Variants of a nanobody against a HipA N-terminal subdomain

The target was this sequence from a HipA N-terminal subdomain 1 domain-containing protein of Ferrimicrobium acidiphilum: MELEVWLHGKHVAMLSENRRQLTMVYTGVAHPIGAPLVSVAMPVGAGRYSDPKVRAFFRGLLPEGEARSMLAHDFGLDESDDMGLLGVLGRDCAGALVVQPKGDRAP

The starting nanobody (VHH) was: QVQLVESGGALVQPGGSLRLSCAASGFTGGPDFSRWYRQAPGKEREWVAGIGTVDSFKKYEDSVKGRFTISRDDARNTVYLQMNSLKPEDTAVYYCAKSVLDPGDDYKSYWGQGTQVTVSS

Folding the sequences together gives this model.
Amino acid sequence: MELEVWLHGKHVAMLSENRRQLTMVYTGVAHPIGAPLVSVAMPVGAGRYSDPKVRAFFRGLLPEGEARSMLAHDFGLDESDDMGLLGVLGRDCAGALVVQPKGDRAP
Amino acid sequence: QVQLVESGGALVQPGGSLRLSCAASGFTGGPDFSRWYRQAPGKEREWVAGIGTVDSFKKYEDSVKGRFTISRDDARNTVYLQMNSLKPEDTAVYYCAKSVLDPGDDYKSYWGQGTQVTVSS
């Protein structure tokens, strides 16, 4: 499963999961090297990032406890499915960061 | 106050098509999640389809995959269920539900009144 990461209306990175490992790769377009675009711990220019940094950041966007359980239940997802839950939620609390399934439609 | 109103339910022959609408009013426009359920006579309500806060995240119950399409029009605060290749077993009252996740992890769900779909020759 692949998710697009958008910041301020620009597609800044791709998020993917393989063998339970999360990987984030910046698109490289229109971003200065070293910029802390998504997180200060994952600056632009270092290529790709993986766990635990990637999972720690994106799991922090997800609800916890009962809200997480209810959201997962309502969409037929396993509560441990961080990628599925990110796809459903789609946005952080500030609305600047959008995570969505790979597709041809901008947020 | 917050309201969801389903429409578009009808009597249709097998193989036919219908488009259900779920119009929302009174919502403040935060991130929301929408779903369709259905309930046949004498059966429990079952999940049919769901759509995330963005149109590109869609999920379907296996028996409706390839026949039903969920979509959203945020400008009209409306969610749709396009139903093609209808079968008699699709006969049910169809309900839409919308959930909102507040910043304090407060998850609230709202339900419509339902719309009847009948598939019969």

The site combined a helical stretch of the target, from Ala67 to Phe75, with nonpolar Val88 and Leu89 and the neighboring loops. The binder's CDR1 lay over the middle, CDR2 reached toward target Val88 and Pro101, and CDR3 ran from target Pro63 to the acidic Asp74. Numbering is sequential along each chain and follows no antibody scheme.

Each step mutated the template, the best design so far, and was compared with it. All structures and binding effects here were computed, and only experiments could confirm them.

The first step, S99K in CDR3, was computed to be unfavorable. Binder Ser99 had only grazed target Asp74. A lysine might have paired with that carboxylate, but the variant could not be placed reliably on the target, perhaps because the long side chain lacked room.

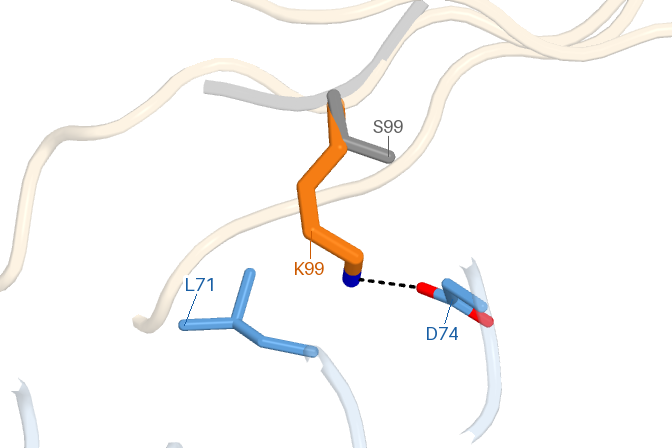
S99K, with the old side chain in gray, the new one in orange, and target Leu71 and Asp74 in blue. In every panel, a dashed line is a polar contact in that particular model; the text follows the consensus of the predictions, so the two can differ.

With F33L/V54G, predicted affinity was essentially unchanged, and the template stayed. In CDR1, Phe33 had rested against target Leu71, Phe75, Val88 and Leu89; leucine kept all but Leu71. Position 54 in CDR2 made only marginal contact either way. Binder Lys59 lost its hydrogen bond to the target, while binder Pro31, Thr53 and Asp55 gained contacts, so gains may have offset losses.

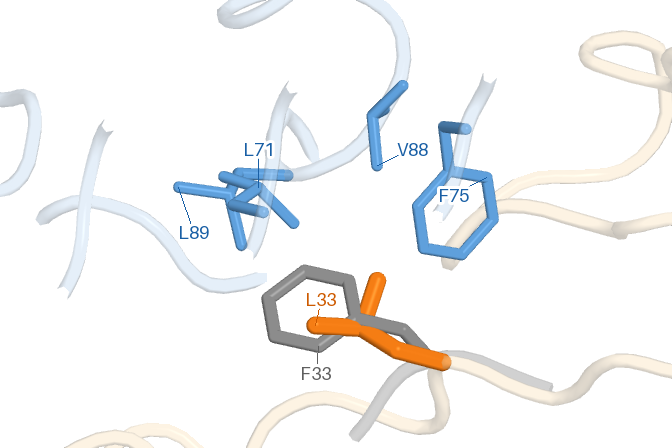
F33L beside target Leu71, Phe75, Val88 and Leu89.

Predicted affinity decreased sharply with R35S/F57Y. Arg35 in CDR1 had formed a salt bridge with target Asp74 and leaned on Phe75, while Phe57 in CDR2 had covered target Gly87, Val88 and Pro101. No dependable complex emerged. Loss of the charge pair was a plausible cause, though this step alone could not separate the mutations.

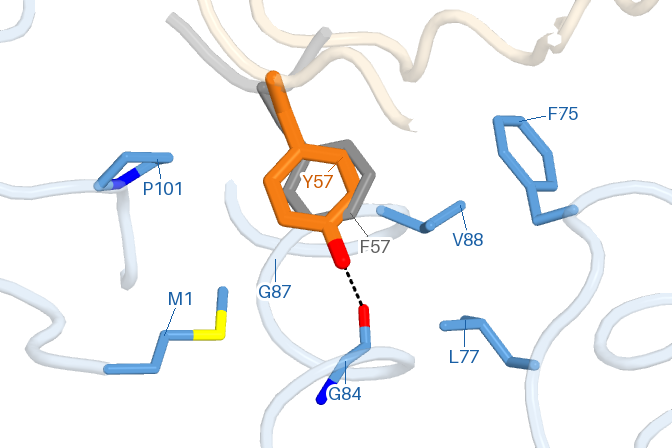
F57Y with nearby target residues, including Gly87, Val88 and Pro101.

G52S in CDR2 gave a lower predicted affinity. The glycine had sat just within reach of target Phe75 and Val88, and with serine the binding mode became uncertain. Even a small side chain may have crowded that nonpolar surface.

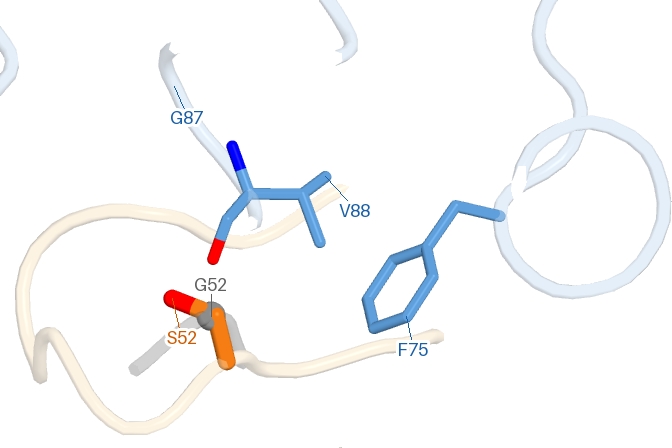
G52S near target Phe75, Gly87 and Val88.

In CDR3, Y107T was computed to be strongly unfavorable. The tyrosine had lain along target Ala67, Met70, Leu71 and Asp74, hydrogen-bonding to the last. Threonine, which yielded no trustworthy model of the complex, was probably too short to span that face of the helix.

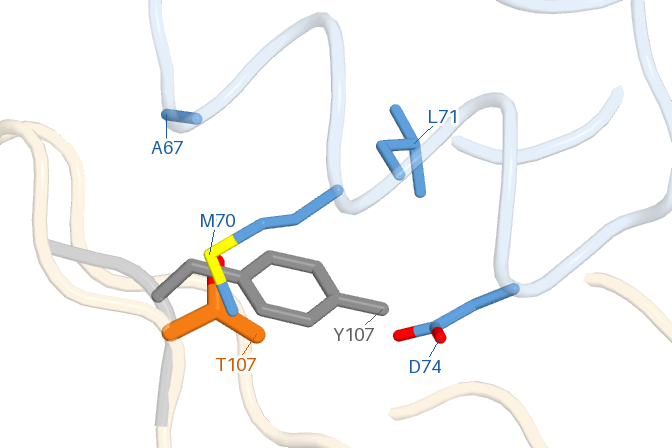
Y107T against target Ala67, Met70, Leu71 and Asp74.

For Y107R, predicted affinity was much lower. Arginine offered length and a charge complementary to target Asp74, yet its contacts could not be established. Taken with the threonine result, this suggested that the largely nonpolar patch suited a broad aromatic ring.

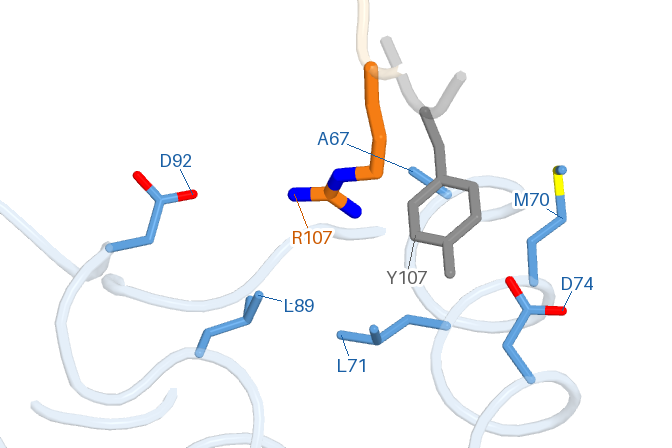
Y107R among target residues including Ala67, Met70, Leu71 and Asp74.

Predicted affinity increased with P31I in CDR1, and this variant became the template. Proline had made no consistent contact, whereas isoleucine reached target Leu89, plausibly extending the hydrophobic cover next to binder Phe33. Binder Ser99 also gained a hydrogen bond to target Asp74.

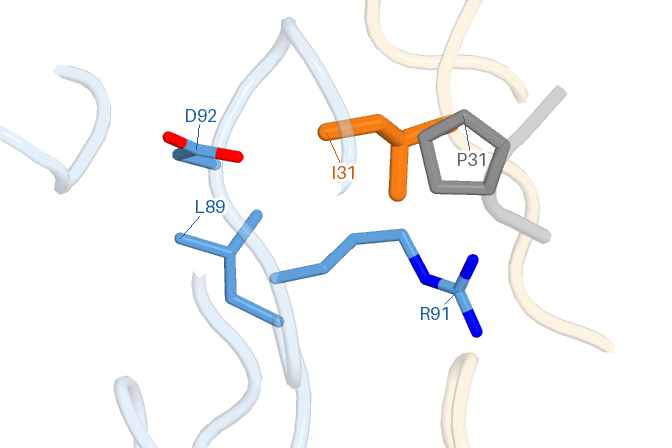
P31I beside target Leu89, Arg91 and Asp92.

The CDR3 mutation D105L was computed to be highly unfavorable. The aspartate had touched target Pro63 and hydrogen-bonded to the backbone of Glu64, although it lay near that residue's negative charge. Leucine removed the like-charge pairing but left no convincing bound arrangement, so the polar contact may have outweighed any repulsion.

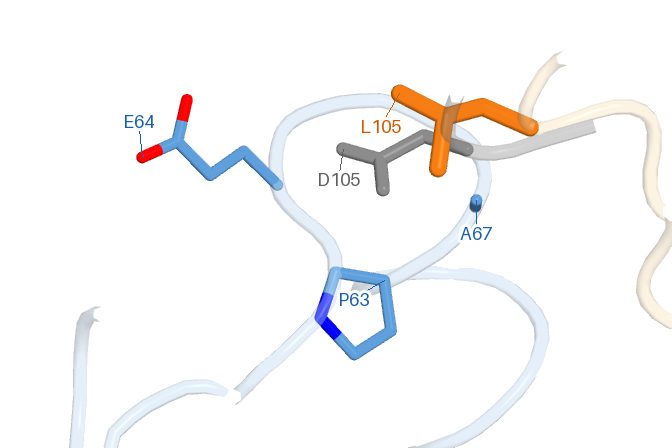
D105L next to target Pro63, Glu64 and Ala67.

With S34Y/S109K, predicted affinity was higher, and both mutations were carried forward. Position 34 in CDR1 only brushed target Phe75 before and after. In CDR3, Lys109 formed a salt bridge with target Asp74, which serine had scarcely reached. Binder Lys59 also met target Leu77, while binder Val54 left target Gly90. The new charge pair was an attractive explanation, but neither mutation was tested alone.

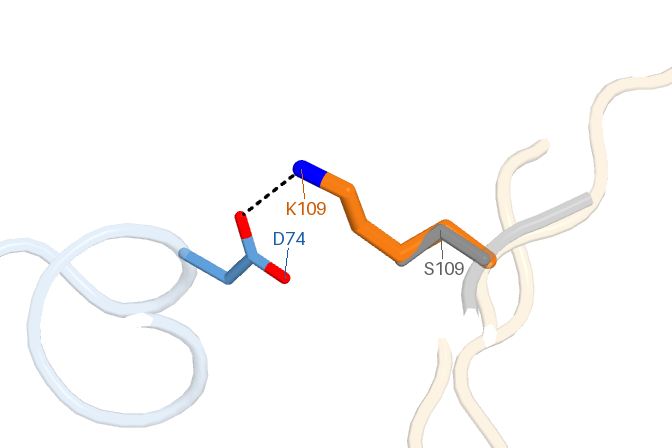
S109K and target Asp74.

T53L in CDR2 brought a large decrease in predicted affinity. Leucine kept the main-chain hydrogen bond with target Val88 and lay against Leu89 and Arg91, but gave up threonine's hydrogen bond to the Leu89 backbone. Binder Ile31 lost target Leu89, binder Arg35 lost target Phe75, and binder Lys59 shifted its contacts. The extra bulk seemed to disturb the surrounding fit.

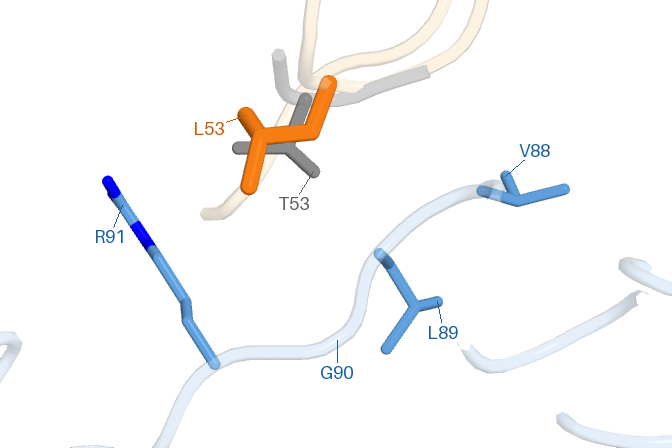
T53L along target Val88, Leu89, Gly90 and Arg91.

Predicted affinity was far lower for G50F, also in CDR2. The glycine had been in glancing contact with target Phe75. The variant found no reliable orientation, probably because the new ring needed space that the target's own ring occupied.

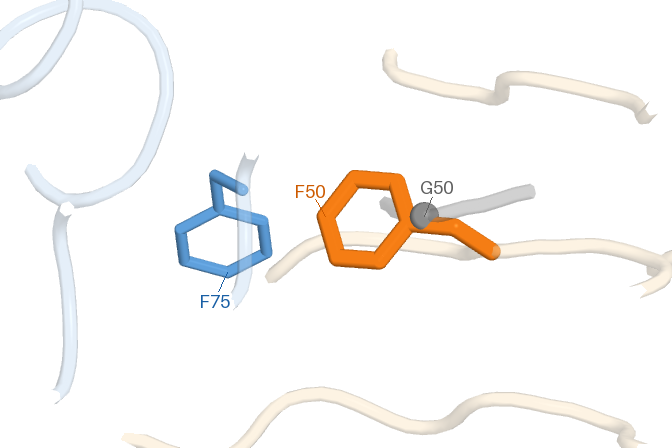
G50F facing target Phe75.

On its own, F57Y was computed to be about neutral, and the template kept phenylalanine. Tyrosine covered the same target residues, Gly87, Val88 and Pro101, while binder Lys59 slipped off target Leu77. The tolerance for a hydroxyl pointed to R35S as the likely problem in the earlier pair, although the template had since changed.

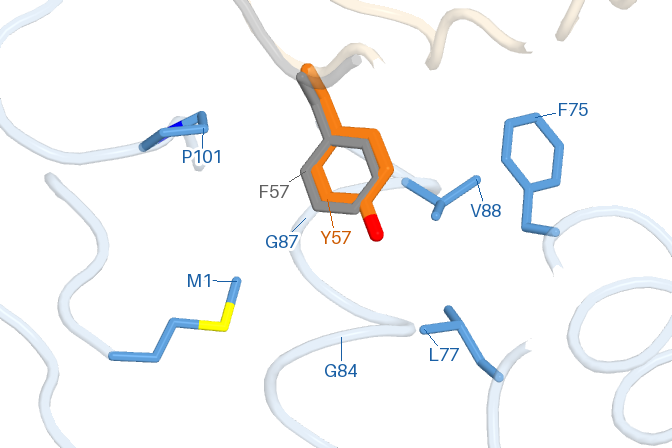
F57Y in its target surroundings, including Met1, Gly87, Val88 and Pro101.

R35E in CDR1 was computed to be very unfavorable. It removed the arginine that paired with target Asp74 and rested on Phe75, and no credible complex remained. Glutamate would be expected to repel Asp74, consistent with a need for positive charge here.

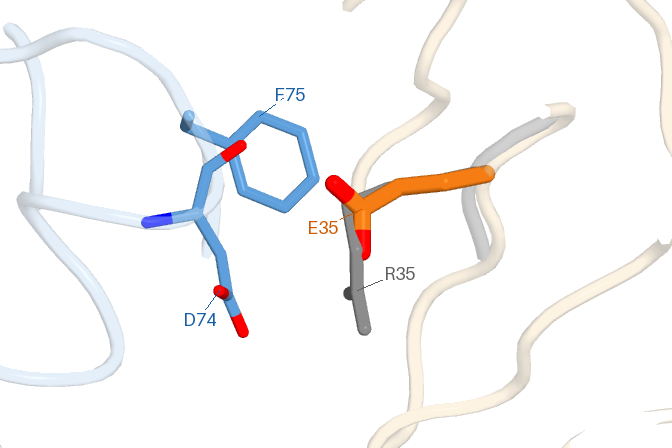
R35E opposite target Asp74 and Phe75.

For T53A, predicted affinity increased, making this the new template. Alanine retained the main-chain bond with target Val88 but gave up both the hydrogen bond and the packing with Leu89, and binder Lys59 lost target Leu77. In exchange, binder Gly30 and Ser56 hydrogen-bonded to target Arg91 and Gln100, respectively, and binder Val54 regained target Gly90. Given the leucine result, a small side chain apparently let the neighboring loop residues settle onto the target.

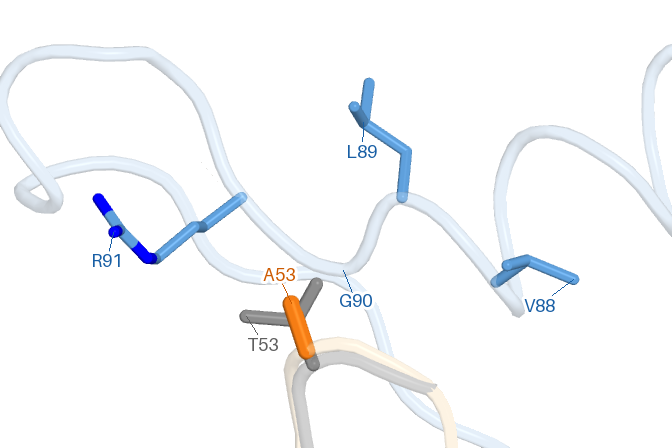
T53A beside target residues Val88 to Arg91.

Predicted affinity decreased with G50S. Serine made fuller contact with target Phe75 than glycine had, but the binder's framework Trp47 lost its hydrogen bond to the backbone of target Asp74. Space seemed tight at position 50, with serine costing less than phenylalanine had.

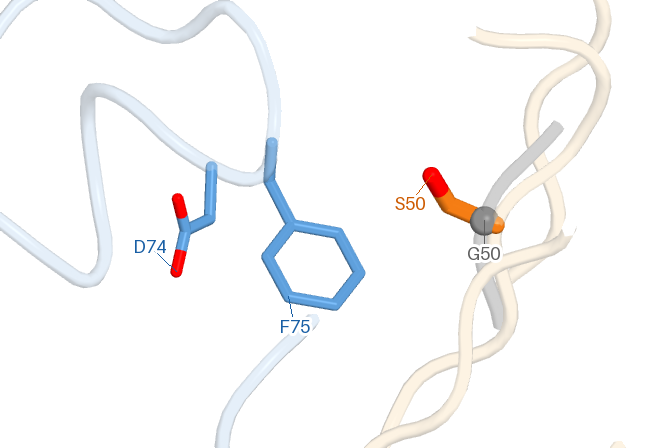
G50S near target Asp74 and Phe75.

The CDR1 mutation F33I was computed to be unfavorable. Isoleucine held on to target Phe75 and Val88 but no longer reached Leu71 or Leu89. Binder Leu101 picked up target Leu89, which apparently did not make up for the reach of the flat ring.

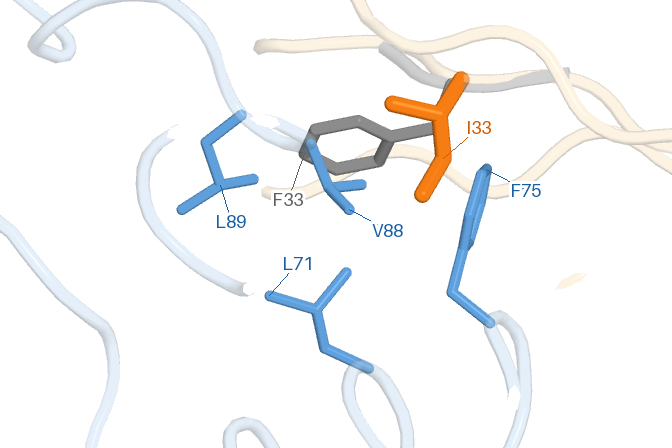
F33I among target Leu71, Phe75, Val88 and Leu89.

With K59Y in CDR2, predicted affinity was lower. Lysine had hydrogen-bonded to the backbone of target Phe75, whereas tyrosine simply leaned on that residue, and binder Trp47 lost its bond to target Asp74. Binder Ile31 gained target Cys93, but the added packing seemed a poor trade for the hydrogen bonds.

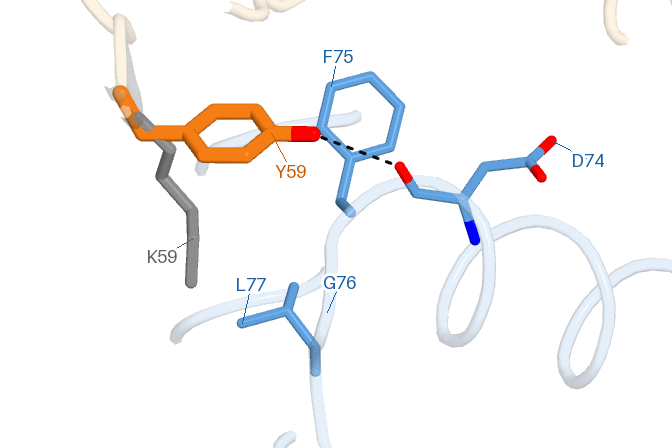
K59Y alongside target Asp74, Phe75, Gly76 and Leu77.

F33L/S56G decreased predicted affinity. Leucine kept target Phe75 and Val88 but lost Leu71 and Leu89, while glycine gave up serine's hydrogen bond to target Gln100 and merely skimmed Pro101. Binder Ile31 and Leu101 gained contacts with target Cys93 and Leu89, respectively. Either mutation could have been responsible, especially as F33L had earlier been part of a neutral pair.

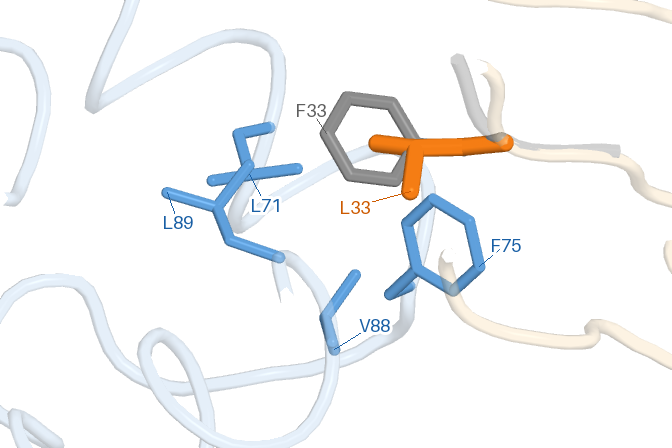
F33L with target Leu71, Phe75, Val88 and Leu89.

Y34M in CDR1 was computed to be strongly unfavorable. The tyrosine had hardly contacted target Phe75, yet with methionine the complex could not be modelled with confidence. The contacts did not explain this; the ring may have supported the binder's own structure.

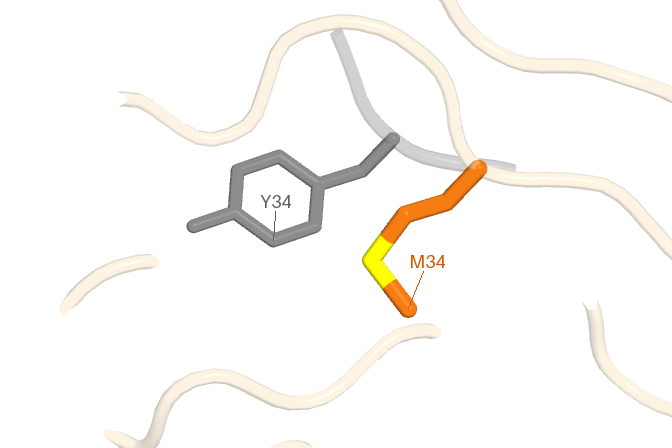
Y34M, with no target residue close enough to be drawn.

The best design was therefore the template carrying P31I/S34Y/T53A/S109K. Its predicted affinity was much higher than that of the start, and its interface was modelled with confidence.

Its sequence was: QVQLVESGGALVQPGGSLRLSCAASGFTGGIDFYRWYRQAPGKEREWVAGIGAVDSFKKYEDSVKGRFTISRDDARNTVYLQMNSLKPEDTAVYYCAKSVLDPGDDYKKYWGQGTQVTVSS

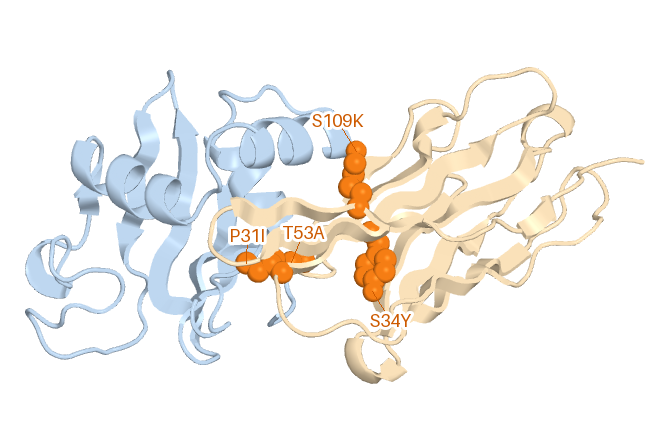
The final complex, with the target in pale blue, the binder in pale orange, and side chains that differ from the start as orange spheres.

Overall, the predictions favored a binder that met target Asp74 with positive charge and covered the adjacent nonpolar surface with rings. Binder Arg35 and Lys109 supplied the charge, though Lys109 was only ever introduced together with Tyr34. Tyrosine was preferred at binder position 107, along the target helix, and phenylalanine was the safest choice at 33, spanning target Leu71, Phe75, Val88 and Leu89. Either ring served at binder position 57, and isoleucine at 31 extended the cover over target Leu89.

Around that core, the predictions favored keeping the hydrogen bonds from binder Trp47, Lys59 and Asp105 to the target backbone, retaining binder Tyr34, and leaving CDR2 compact, with glycine at 50 and 52 and alanine at 53. They argued against added bulk at those small positions, an acid at 35, lysine at 99, and exchanging the polar side chains at 59 or 105 for more hydrophobic ones.